Designing an antibody Fv against EthD

The target is the ethyl tert-butyl ether degradation protein EthD from Helotiales, or possibly one domain of it. Its site combines a helical surface with a neighbouring loop and strands. Every structure here is a prediction, and each effect on binding is a computed judgement of the modelled interface rather than a measurement.

Target sequence: MASQEIVVTLLYPATEKFDMNYYLTSHMATVEKQFTPTGLTKWQVVKAAPDTGYSTVCHLWFKSKEAADECFASAGNIMADIPNYTDVKPVTIGGQVVGGN

Starting design: VH: EVQLQESGPSLVKPSQTLSLTCSVTGDSITFDYWSWIRKFPGNKLEYMGYILFAEMNRYHPSLKSRISITRDTSKNQYYLQLNSVTTEDTATYYCARTFNDYWGQGTSVTVSS VL: DIVLTQSPATLSVTPGDSVSLSCRASQSVSDFLHWYQQKSHESPRLLIKYANTLESGIPSRFSGSGSGTDFTLSINSVETEDFGMYFCQQSGKFPYTFGGGTKLEIK

In silico complex, binder last:
């Protein structure tokens, strides 16, 4: 049975300028506070392996596409915070969860 | 420096489709909110909608049946298409980024028979 | 839709005066309220973002305050280049909306 759940994945290209402490303690704290009431169900940050071309990967789970759309409709402050922790913009992928445990 | 420039027709007949292009330099359109905003005669501003990653486009409810915002990332351009225009769509049209901190110069569009 | 009501509609002042412009939202927008200036034949220019954060390159005589439903743009010692239209805009709930504007004009 297909889930209504979707995942948005942000892949940050490799850079020497990524402040992981700020990202986890300030940026993601704001994301969680702002998005959880509207349908963010889980987030996960991965430090990518050195030879992947990326430094950091963030996964955001939303209960539905509608929830994700509503979260991002008021996320301008979150996206404007990126220069405070890195000098790159993420590659962003989104899609429906079609399997899992 | 980020720059946005609108281009397209200045005159459109009623019932036709208005098509505008925003050309962007100094930033990639693959991230952030890329929007269309219009100013009616009498200084009323309307936020028409935006294109965002992951198919998270949003359109003003009053326009939803006839508006489309699309992009071509290889050209770093995004587009407004507004179908079935009437004289009430006469306005100055602006493209803008990220809560409107960069604006194009605006393009005046008149809908007239 | 969230209605933003700006007052006064017109404010006539002499350069050097200090002024305050009001924007009231029909429901809370938290701090997701922004202020723009638009002069004749120009595009809008962002002055203040998120209620109280001055945009880079904007003179420090501009400041913003408020949260929730009541917001104020203050101009300390108006200069001749400040005359024009001022709009507030909310981004707390889609569709984003603008106020009707306040015209700041020379007395």
């Amino acid at each position: 049975m297909a889930s209504q759940e979707i995942v948005v994945t942000l892949l940050y290209p490799a850079t020497e300028k990524f402040d992981m402490n700020y990202y986890l303690t300030s940026h993601m704290a704001t994301v969680e506070k702002q998005f959880t009431p509207t349908g963010l169900t889980k987030w996960q940050v991965v430090k990518a392996a050195p030879d992947t071309g990326y430094s950091t990967v963030c996964h955001l789970w939303f209960k539905s596409k509608e929830a994700a759309d509503e979260c991002f409709a008021s996320a301008g402050n979150i996206m404007a915070d990126i220069p405070n922790y890195t000098d790159v913009k993420p590659v962003t992928i989104g899609g429906q969860v079609v399997g899992g445990n | 420096e980020v720059q946005l420039q609108e281009s397209g027709p200045s005159l459109v007949k009623p019932s036709q489709t208005l098509s505008l292009t925003c050309s962007v330099t100094g930033d990639s359109i693959t991230f952030d909110y890329w929007s269309w905003i219009r100013k009616f005669p009498g200084n009323k501003l309307e936020y028409m909608g935006y294109i965002l990653f992951a198919e998270m486009n949003r359109y003003h409810p009053s326009l939803k049946s006839r508006i489309s915002i699309t992009r071509d990332t290889s050209k770093n351009q995004y587009y407004l298409q507004l179908n079935s225009v009437t004289t009430e769509d006469t306005a100055t049209y602006y493209c803008a980024r990220t809560f409107n901190d960069y604006w194009g110069q605006g393009t005046s569009v008149t809908v007239s028979s | 839709d969230i209605v933003l009501t700006q007052s006064p509609a017109t404010l006539s002042v002499t350069p050097g005066d200090s002024v305050s412009l009001s924007c009231r939202a029909s429901q809370s927008v938290s701090d997701f309220l922004h202020w723009y200036q638009q002069k004749s034949h120009e595009s809008p220019r962002l002055l203040i973002k998120y209620a109280n954060t001055l945009e880079s390159g904007i003179p420090s005589r501009f400041s913003g305050s408020g949260s929730g439903t009541d917001f104020t743009l203050s101009i300390n010692s108006v200069e001749t280049e400040d005359f024009g239209m001022y709009f507030c805009q909310q981004s707390g709930k889609f569709p984003y909306t603008f106020g009707g504007g306040t015209k700041l004009e020379i007395k």

Binder residues carry H: for the heavy chain or L: for the light chain, and target residues have no prefix. Numbering runs sequentially along each chain, not by an antibody scheme.

At the start, hydrophobic heavy-chain residues gather around F72 and M79, salt bridges reach E70 and K89, and the light chain meets A73 and N77. Each design is made from the running best, initially this one, and compared with it.

Design 1 makes the replacements H:R58F and H:R97H. H:R58, in CDR-H2, forms a salt bridge with E70 and hydrogen-bonds to the D69 backbone, while H:R97, in CDR-H3, lies near the similarly charged K89. The design ranks far worse and has no reliable placement on the target. Losing the polar contacts of H:R58 may outweigh any relief of repulsion, though either replacement could be responsible.

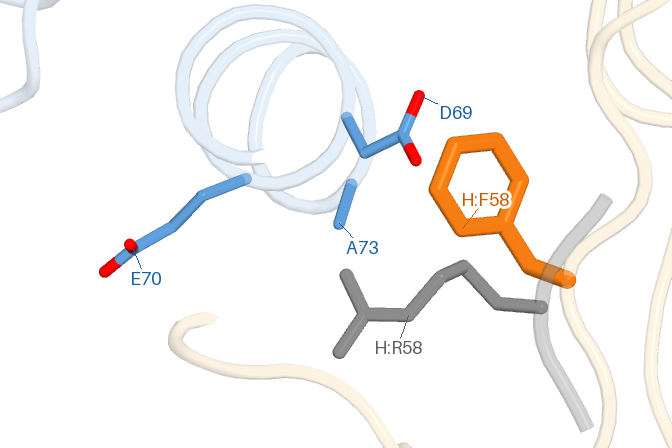
H:R58F is shown beside D69, E70 and A73, with the old side chain gray, the new one orange and target residues blue. Dashes in these pictures mark polar contacts in a single prediction; the text counts only contacts that most of the models share.

Design 2 pairs H:Y33L with H:R97V, again changing the arginine near K89. H:Y33, in CDR-H1, hydrogen-bonds to the F72 backbone and rests against F72, A75 and M79. The pair is expected to reduce affinity greatly, and the modelled complex becomes uncertain. Leucine offers neither the ring nor the hydroxyl of tyrosine, a plausible cost that cannot be separated from that of H:R97V.

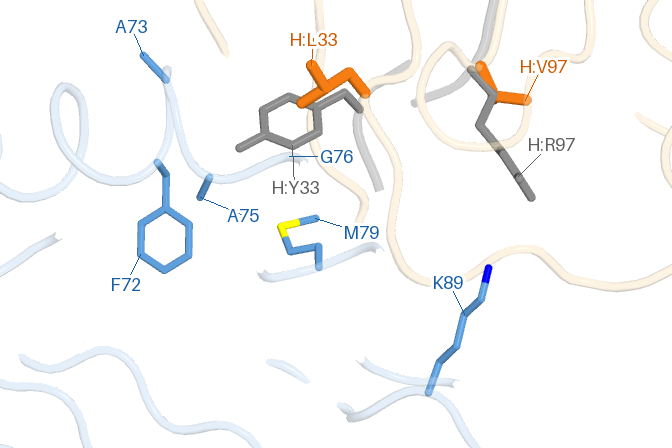
H:Y33L and H:R97V are overlaid on the earlier pose, near F72, A75, M79 and K89.

Design 3 makes one replacement, L:G92K, at a CDR-L3 glycine that only grazes S74. It ranks much lower, with no dependable pose to inspect. A long side chain may not fit here, or the loop may need the backbone freedom of glycine.

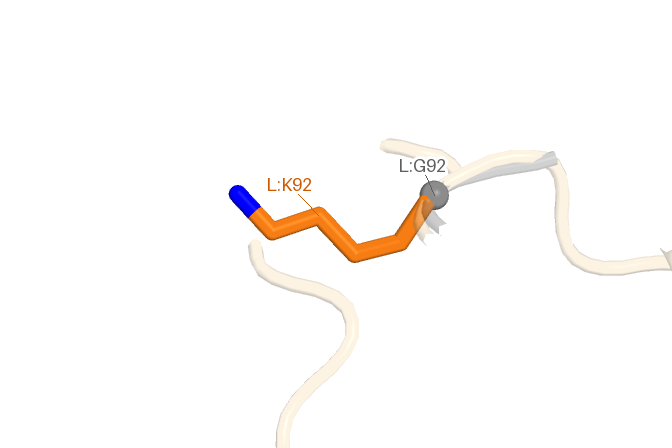
L:G92K is overlaid on the earlier pose, with no target residue close enough to draw.

Design 4 combines H:F31P and L:Y50P. H:F31, in CDR-H1, lies against M79, I82, K89 and P90, and L:Y50, in CDR-L2, contacts N77 and hydrogen-bonds to its backbone. The combination is predicted to impair binding severely, and no clear arrangement emerges. Each proline removes an aromatic surface and constrains the backbone, so either could disrupt its loop.

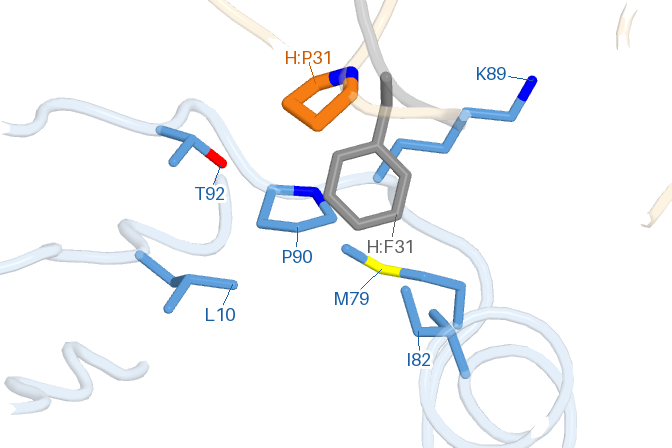
H:F31P is shown with M79, I82, K89 and P90.

Design 5 carries H:F31Y, H:F53T, H:F99L and L:F32Y. H:F31 occupies the patch around I82, H:F53 in CDR-H2 covers F72, M79 and T92, H:F99 in CDR-H3 meets G76, and L:F32 in CDR-L1 meets N77. The result ranks far worse, and its contacts cannot be assigned with confidence. Disturbed hydrophobic packing is a reasonable guess, but no single replacement can be blamed.

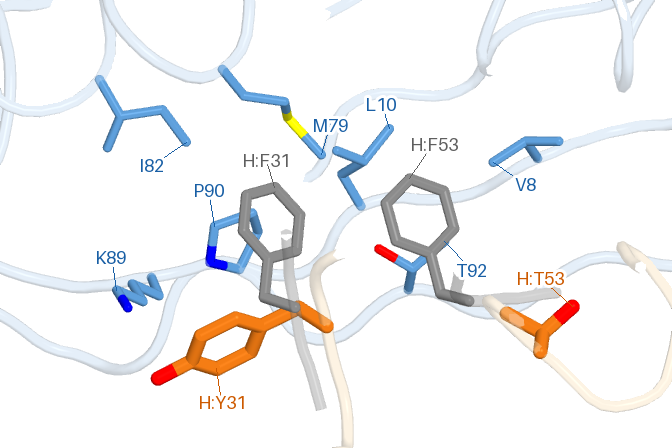
H:F31Y and H:F53T are shown near M79, I82, P90 and T92.

Design 6 introduces L:Y50R, replacing the tyrosine that leans on N77 and bonds to its backbone. This is expected to hurt considerably, and the binder's position becomes unclear. Arginine can also donate hydrogen bonds, which suggests that the missing ring or the added charge is the problem.

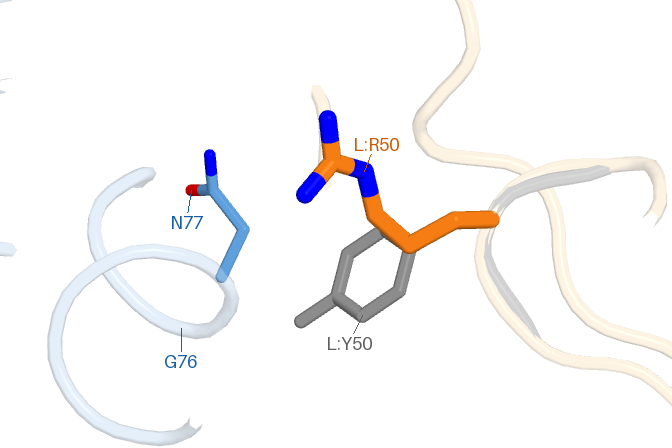
L:Y50R is overlaid on the earlier pose beside G76 and N77.

Design 7 combines H:D32G and H:R58G. H:D32, in CDR-H1, pairs with K89, while H:R58 engages E70 and the D69 backbone. Predicted affinity falls sharply. Neither glycine keeps a consistent contact, and the backbone hydrogen bond between H:E55 and K65 disappears, although L:F94 now reaches A73. That extra packing probably cannot repay the lost charge pairing.

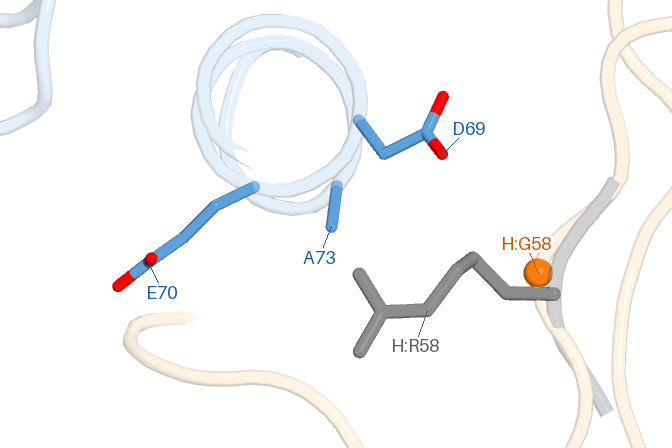
H:R58G is shown beside D69, E70 and A73.

Design 8 changes neighbours in CDR-H2 with H:L52K and H:F53I. Both original residues press against F72 and M79, and H:F53 also meets T92. The design ranks much lower and yields no trustworthy pose. A charge beside this hydrophobic patch is likely costly, and isoleucine may cover it less well than a ring.

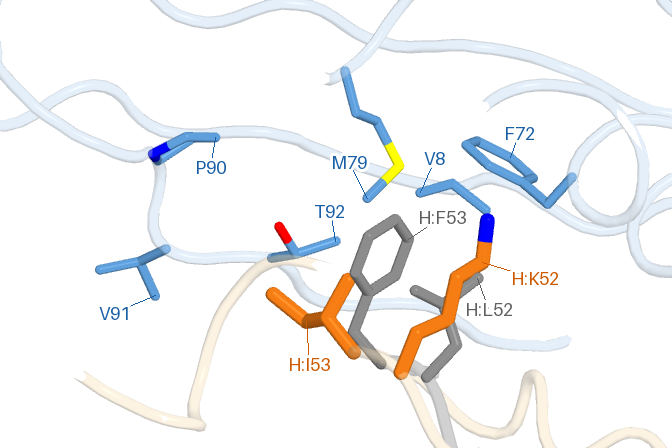
H:L52K and H:F53I are overlaid on the earlier pose near F72, M79 and T92.

Design 9 makes H:A54L, at a CDR-H2 alanine that only brushes K65 and G94. It is expected to enhance affinity and becomes the running best. The leucine lies against V8, T92, I93 and G94 on the strands. Elsewhere, H:M56 gains contact with D69 and L:F32 with Q34, while the hydrogen bonds from H:E55 to K65 and H:R58 to D69 are lost. The larger nonpolar side chain probably covers surface that alanine cannot reach.

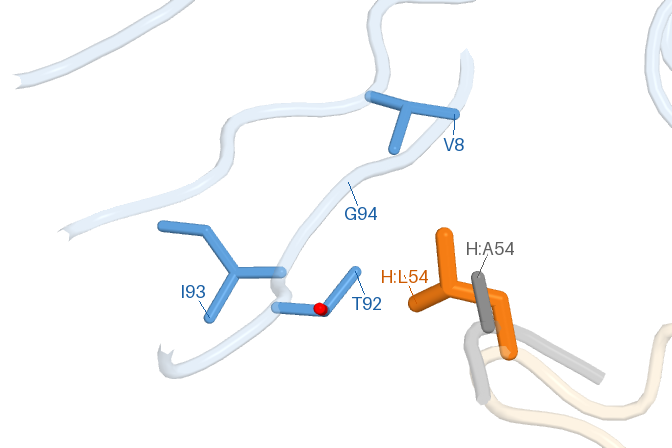
H:A54L is shown with V8, T92, I93 and G94.

Design 10 makes H:Y50L, at a CDR-H2 tyrosine in marginal contact with F72 and A73. It ranks far below the running best, and the complex is no longer placed reliably. Such faint contacts do not explain the drop, but the ring may support nearby binder residues.

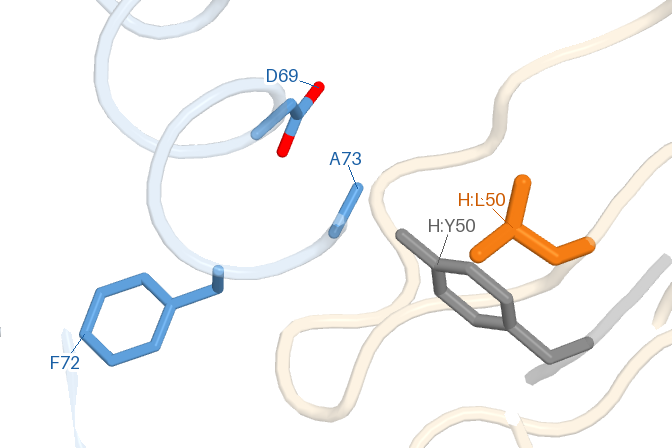
H:Y50L is shown near D69, F72 and A73.

Design 11 combines L:Y50F and L:T53Q in CDR-L2. In the running best, L:Y50 rests on N77 and hydrogen-bonds to the backbones of G76 and N77, while L:T53 has no regular target contact. The pair is predicted to improve binding, and both replacements are carried forward. L:F50 gives up the hydrogen bonds but lies across G76, N77 and A80, and L:Q53 makes no lasting contact. H:Y33 loses A75 and L:F32 loses Q34. A plain ring may sit better on this helix, although its contribution is not isolated.

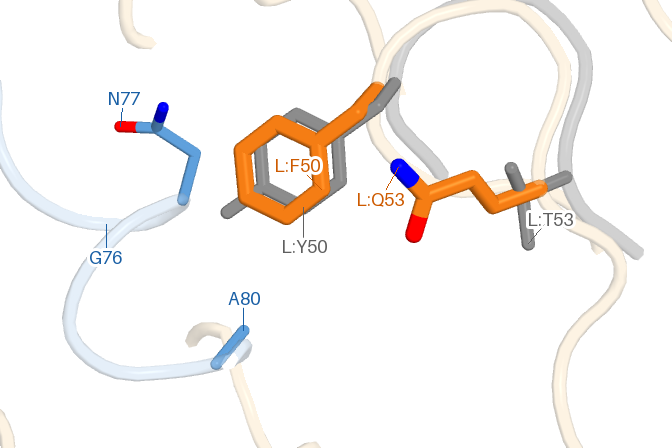
L:Y50F and L:T53Q are shown with G76, N77 and A80.

Design 12 carries H:F53M, H:M56Y, H:F99N and L:F32Y. H:F53 covers F72, M79 and T92, and its CDR-H2 neighbour H:M56 touches K65, A68, D69 and F72. H:F99 meets G76, and L:F32 meets N77. Together these replacements are expected to reduce affinity greatly, and the pose is uncertain. Reshaping the packing around F72 may be the cause, as may the changes facing G76 and N77.

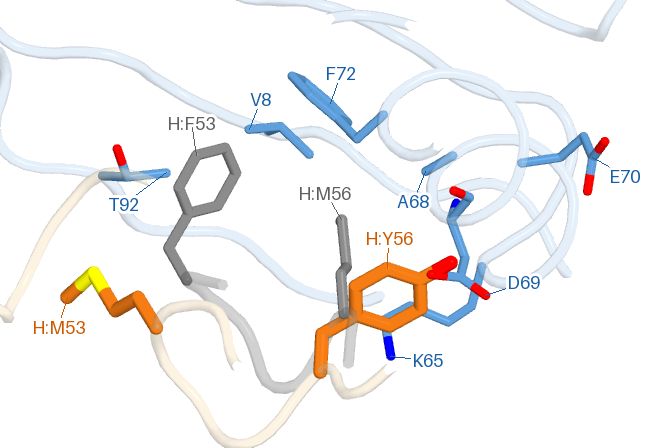
H:F53M and H:M56Y are overlaid on the earlier pose near K65, A68, D69, F72 and T92.

Design 13 carries H:N57T, H:N100S, L:F32S and L:L54R. H:N57 in CDR-H2 skims D69, H:N100 in CDR-H3 skims M79 and A80, L:F32 rests on N77, and L:L54 in CDR-L2 has no consistent contact. The design ranks higher, so all four enter the running best. None of the new residues holds a steady contact, and D69 loses both its packing with H:M56 and a salt bridge it had formed with H:R58. The contacts do not explain the gain, but the L:F32 ring appears dispensable in this setting.

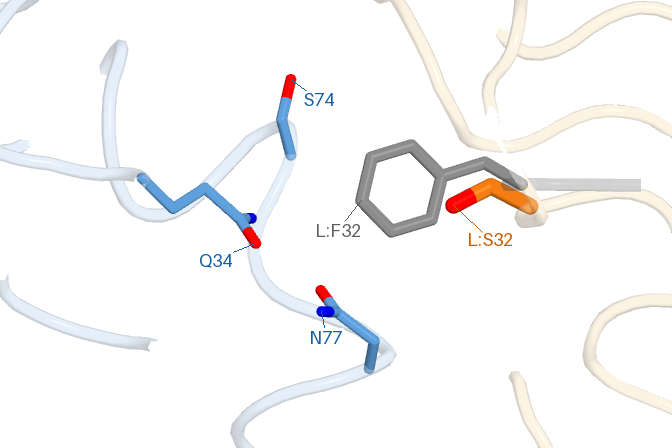
L:F32S is shown with Q34, S74 and N77.

Design 14 combines H:D32G, H:L54A, L:F50Y and L:G92K. H:D32 pairs with K89, H:L54 covers the strands, L:F50 spans G76, N77 and A80, and L:G92 now makes a backbone hydrogen bond with S74. This set ranks far worse. H:G32 and H:A54 keep no stable contact, L:Y50 rests on N77 and bonds to its backbone again, and L:K92 only grazes S74. H:F53 gains V8, while H:Y33 loses M79. Losses at several parts of the site probably add up.

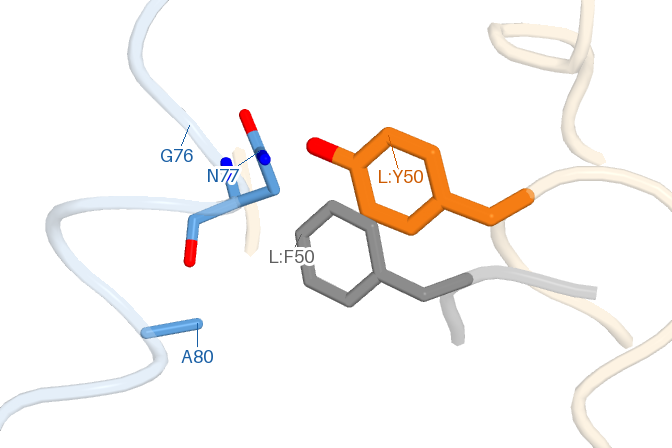
L:F50Y is shown beside G76, N77 and A80.

Design 15 makes H:Y50E, where the tyrosine lightly touches D69, F72 and A73. It is predicted to impair binding strongly and leaves no convincing pose. As with leucine, loss of the ring is a likely cause, and a negative charge near D69 could add to it.

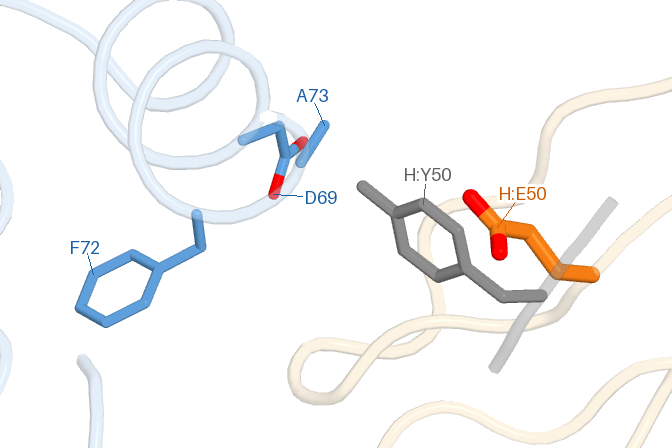
H:Y50E is shown near D69, F72 and A73.

Design 16 makes H:Y50F, replacing the same tyrosine at the edge of D69, F72 and A73. It ranks about the same, and the running best keeps tyrosine. The phenylalanine settles against A73, while H:Y33 trades packing with F72 for A75 and G76. Alongside the leucine and glutamate results, this suggests that the ring matters and the hydroxyl is optional.

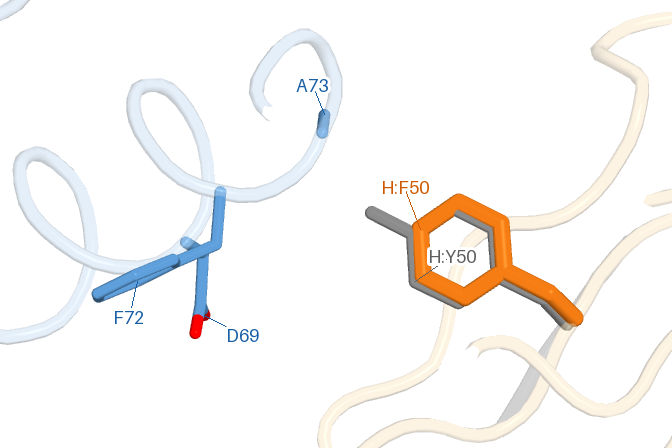
H:Y50F is shown near D69, F72 and A73.

Design 17 pairs H:F31D with H:R58E. H:F31 lies against M79, I82, K89 and P90, while H:R58 pairs with E70 and touches A73. The replacements are expected to hurt. H:D31 swaps broad packing for a hydrogen bond to T92, and H:E58 keeps A73 but loses the salt bridge. H:Y50 gains packing and a backbone hydrogen bond at A73, while H:L54 loses T92 and L:G92 loses its bond to S74. Acids probably suit neither a largely nonpolar patch nor the vicinity of E70, though their effects are not separated.

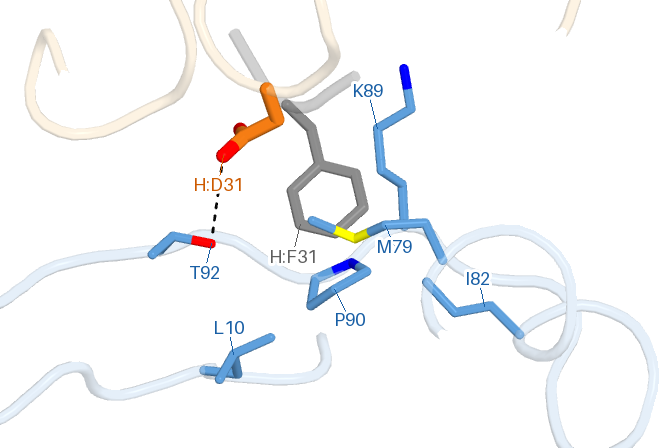
H:F31D is shown with M79, I82, K89, P90 and T92.

Design 18 combines H:D27Q and H:Y33V in CDR-H1. H:D27 forms a salt bridge with K89, and H:Y33 contacts F72 and M79 while bonding to the F72 backbone. The design ranks much lower, with no reliable placement. Glutamine lacks the charge, and valine, like leucine earlier, lacks the ring and hydroxyl, so either loss could matter.

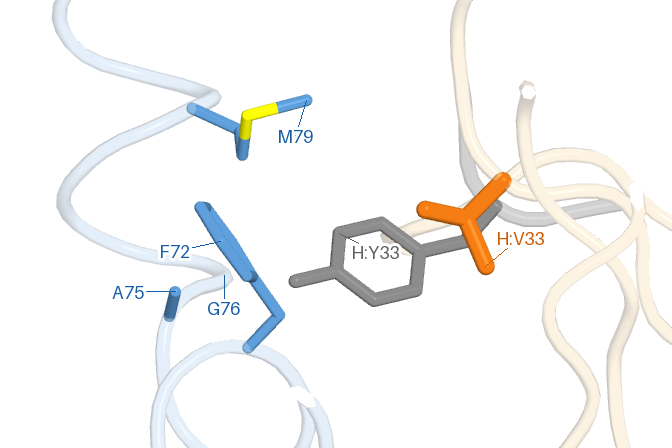
H:Y33V is overlaid on the earlier pose near F72, A75, G76 and M79.

The overall best is design 13, which ranks far better than the start and has a confidently predicted interface. It carries H:A54L, H:N57T, H:N100S, L:F32S, L:Y50F, L:T53Q and L:L54R.

Final design: VH: EVQLQESGPSLVKPSQTLSLTCSVTGDSITFDYWSWIRKFPGNKLEYMGYILFLEMTRYHPSLKSRISITRDTSKNQYYLQLNSVTTEDTATYYCARTFSDYWGQGTSVTVSS VL: DIVLTQSPATLSVTPGDSVSLSCRASQSVSDSLHWYQQKSHESPRLLIKFANQRESGIPSRFSGSGSGTDFTLSINSVETEDFGMYFCQQSGKFPYTFGGGTKLEIK

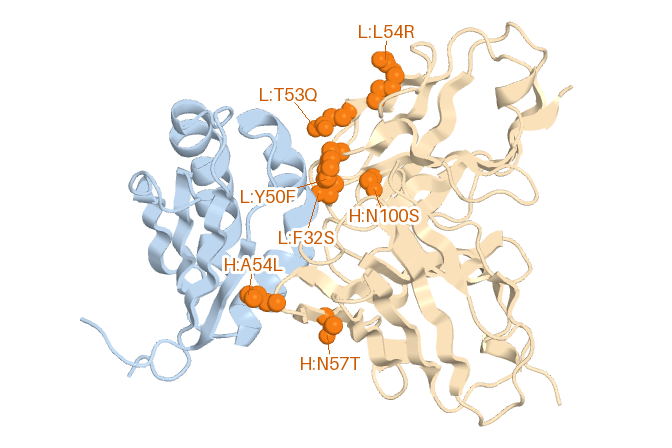
The whole final complex is shown with the target pale blue, the binder pale orange and side chains that differ from the start as orange spheres.

For this target, the predictions favor a hydrophobic, largely aromatic centre over F72, M79 and I82, built from H:F31, H:Y33, H:L52, H:F53 and H:M56. They favor extending it onto the strands with H:L54, the only gain traced to a single replacement. Along the helical surface, they favor a ring at heavy position 50, either tyrosine or phenylalanine, and rings at H:F99 and L:F50 over G76, N77 and A80.

Around that centre, the preferred designs keep acidic H:D27 and H:D32 facing K89, basic H:R58 facing E70, L:Y96 bonded to the A73 backbone, and small L:G92 beside S74. Much of this rests on modelled contacts and grouped replacements, so individual roles remain inferences. The predictions argue against stripping rings from the central positions, putting charges or prolines into the hydrophobic patch, removing the salt bridges to K89 and E70, and placing lysine at light position 92.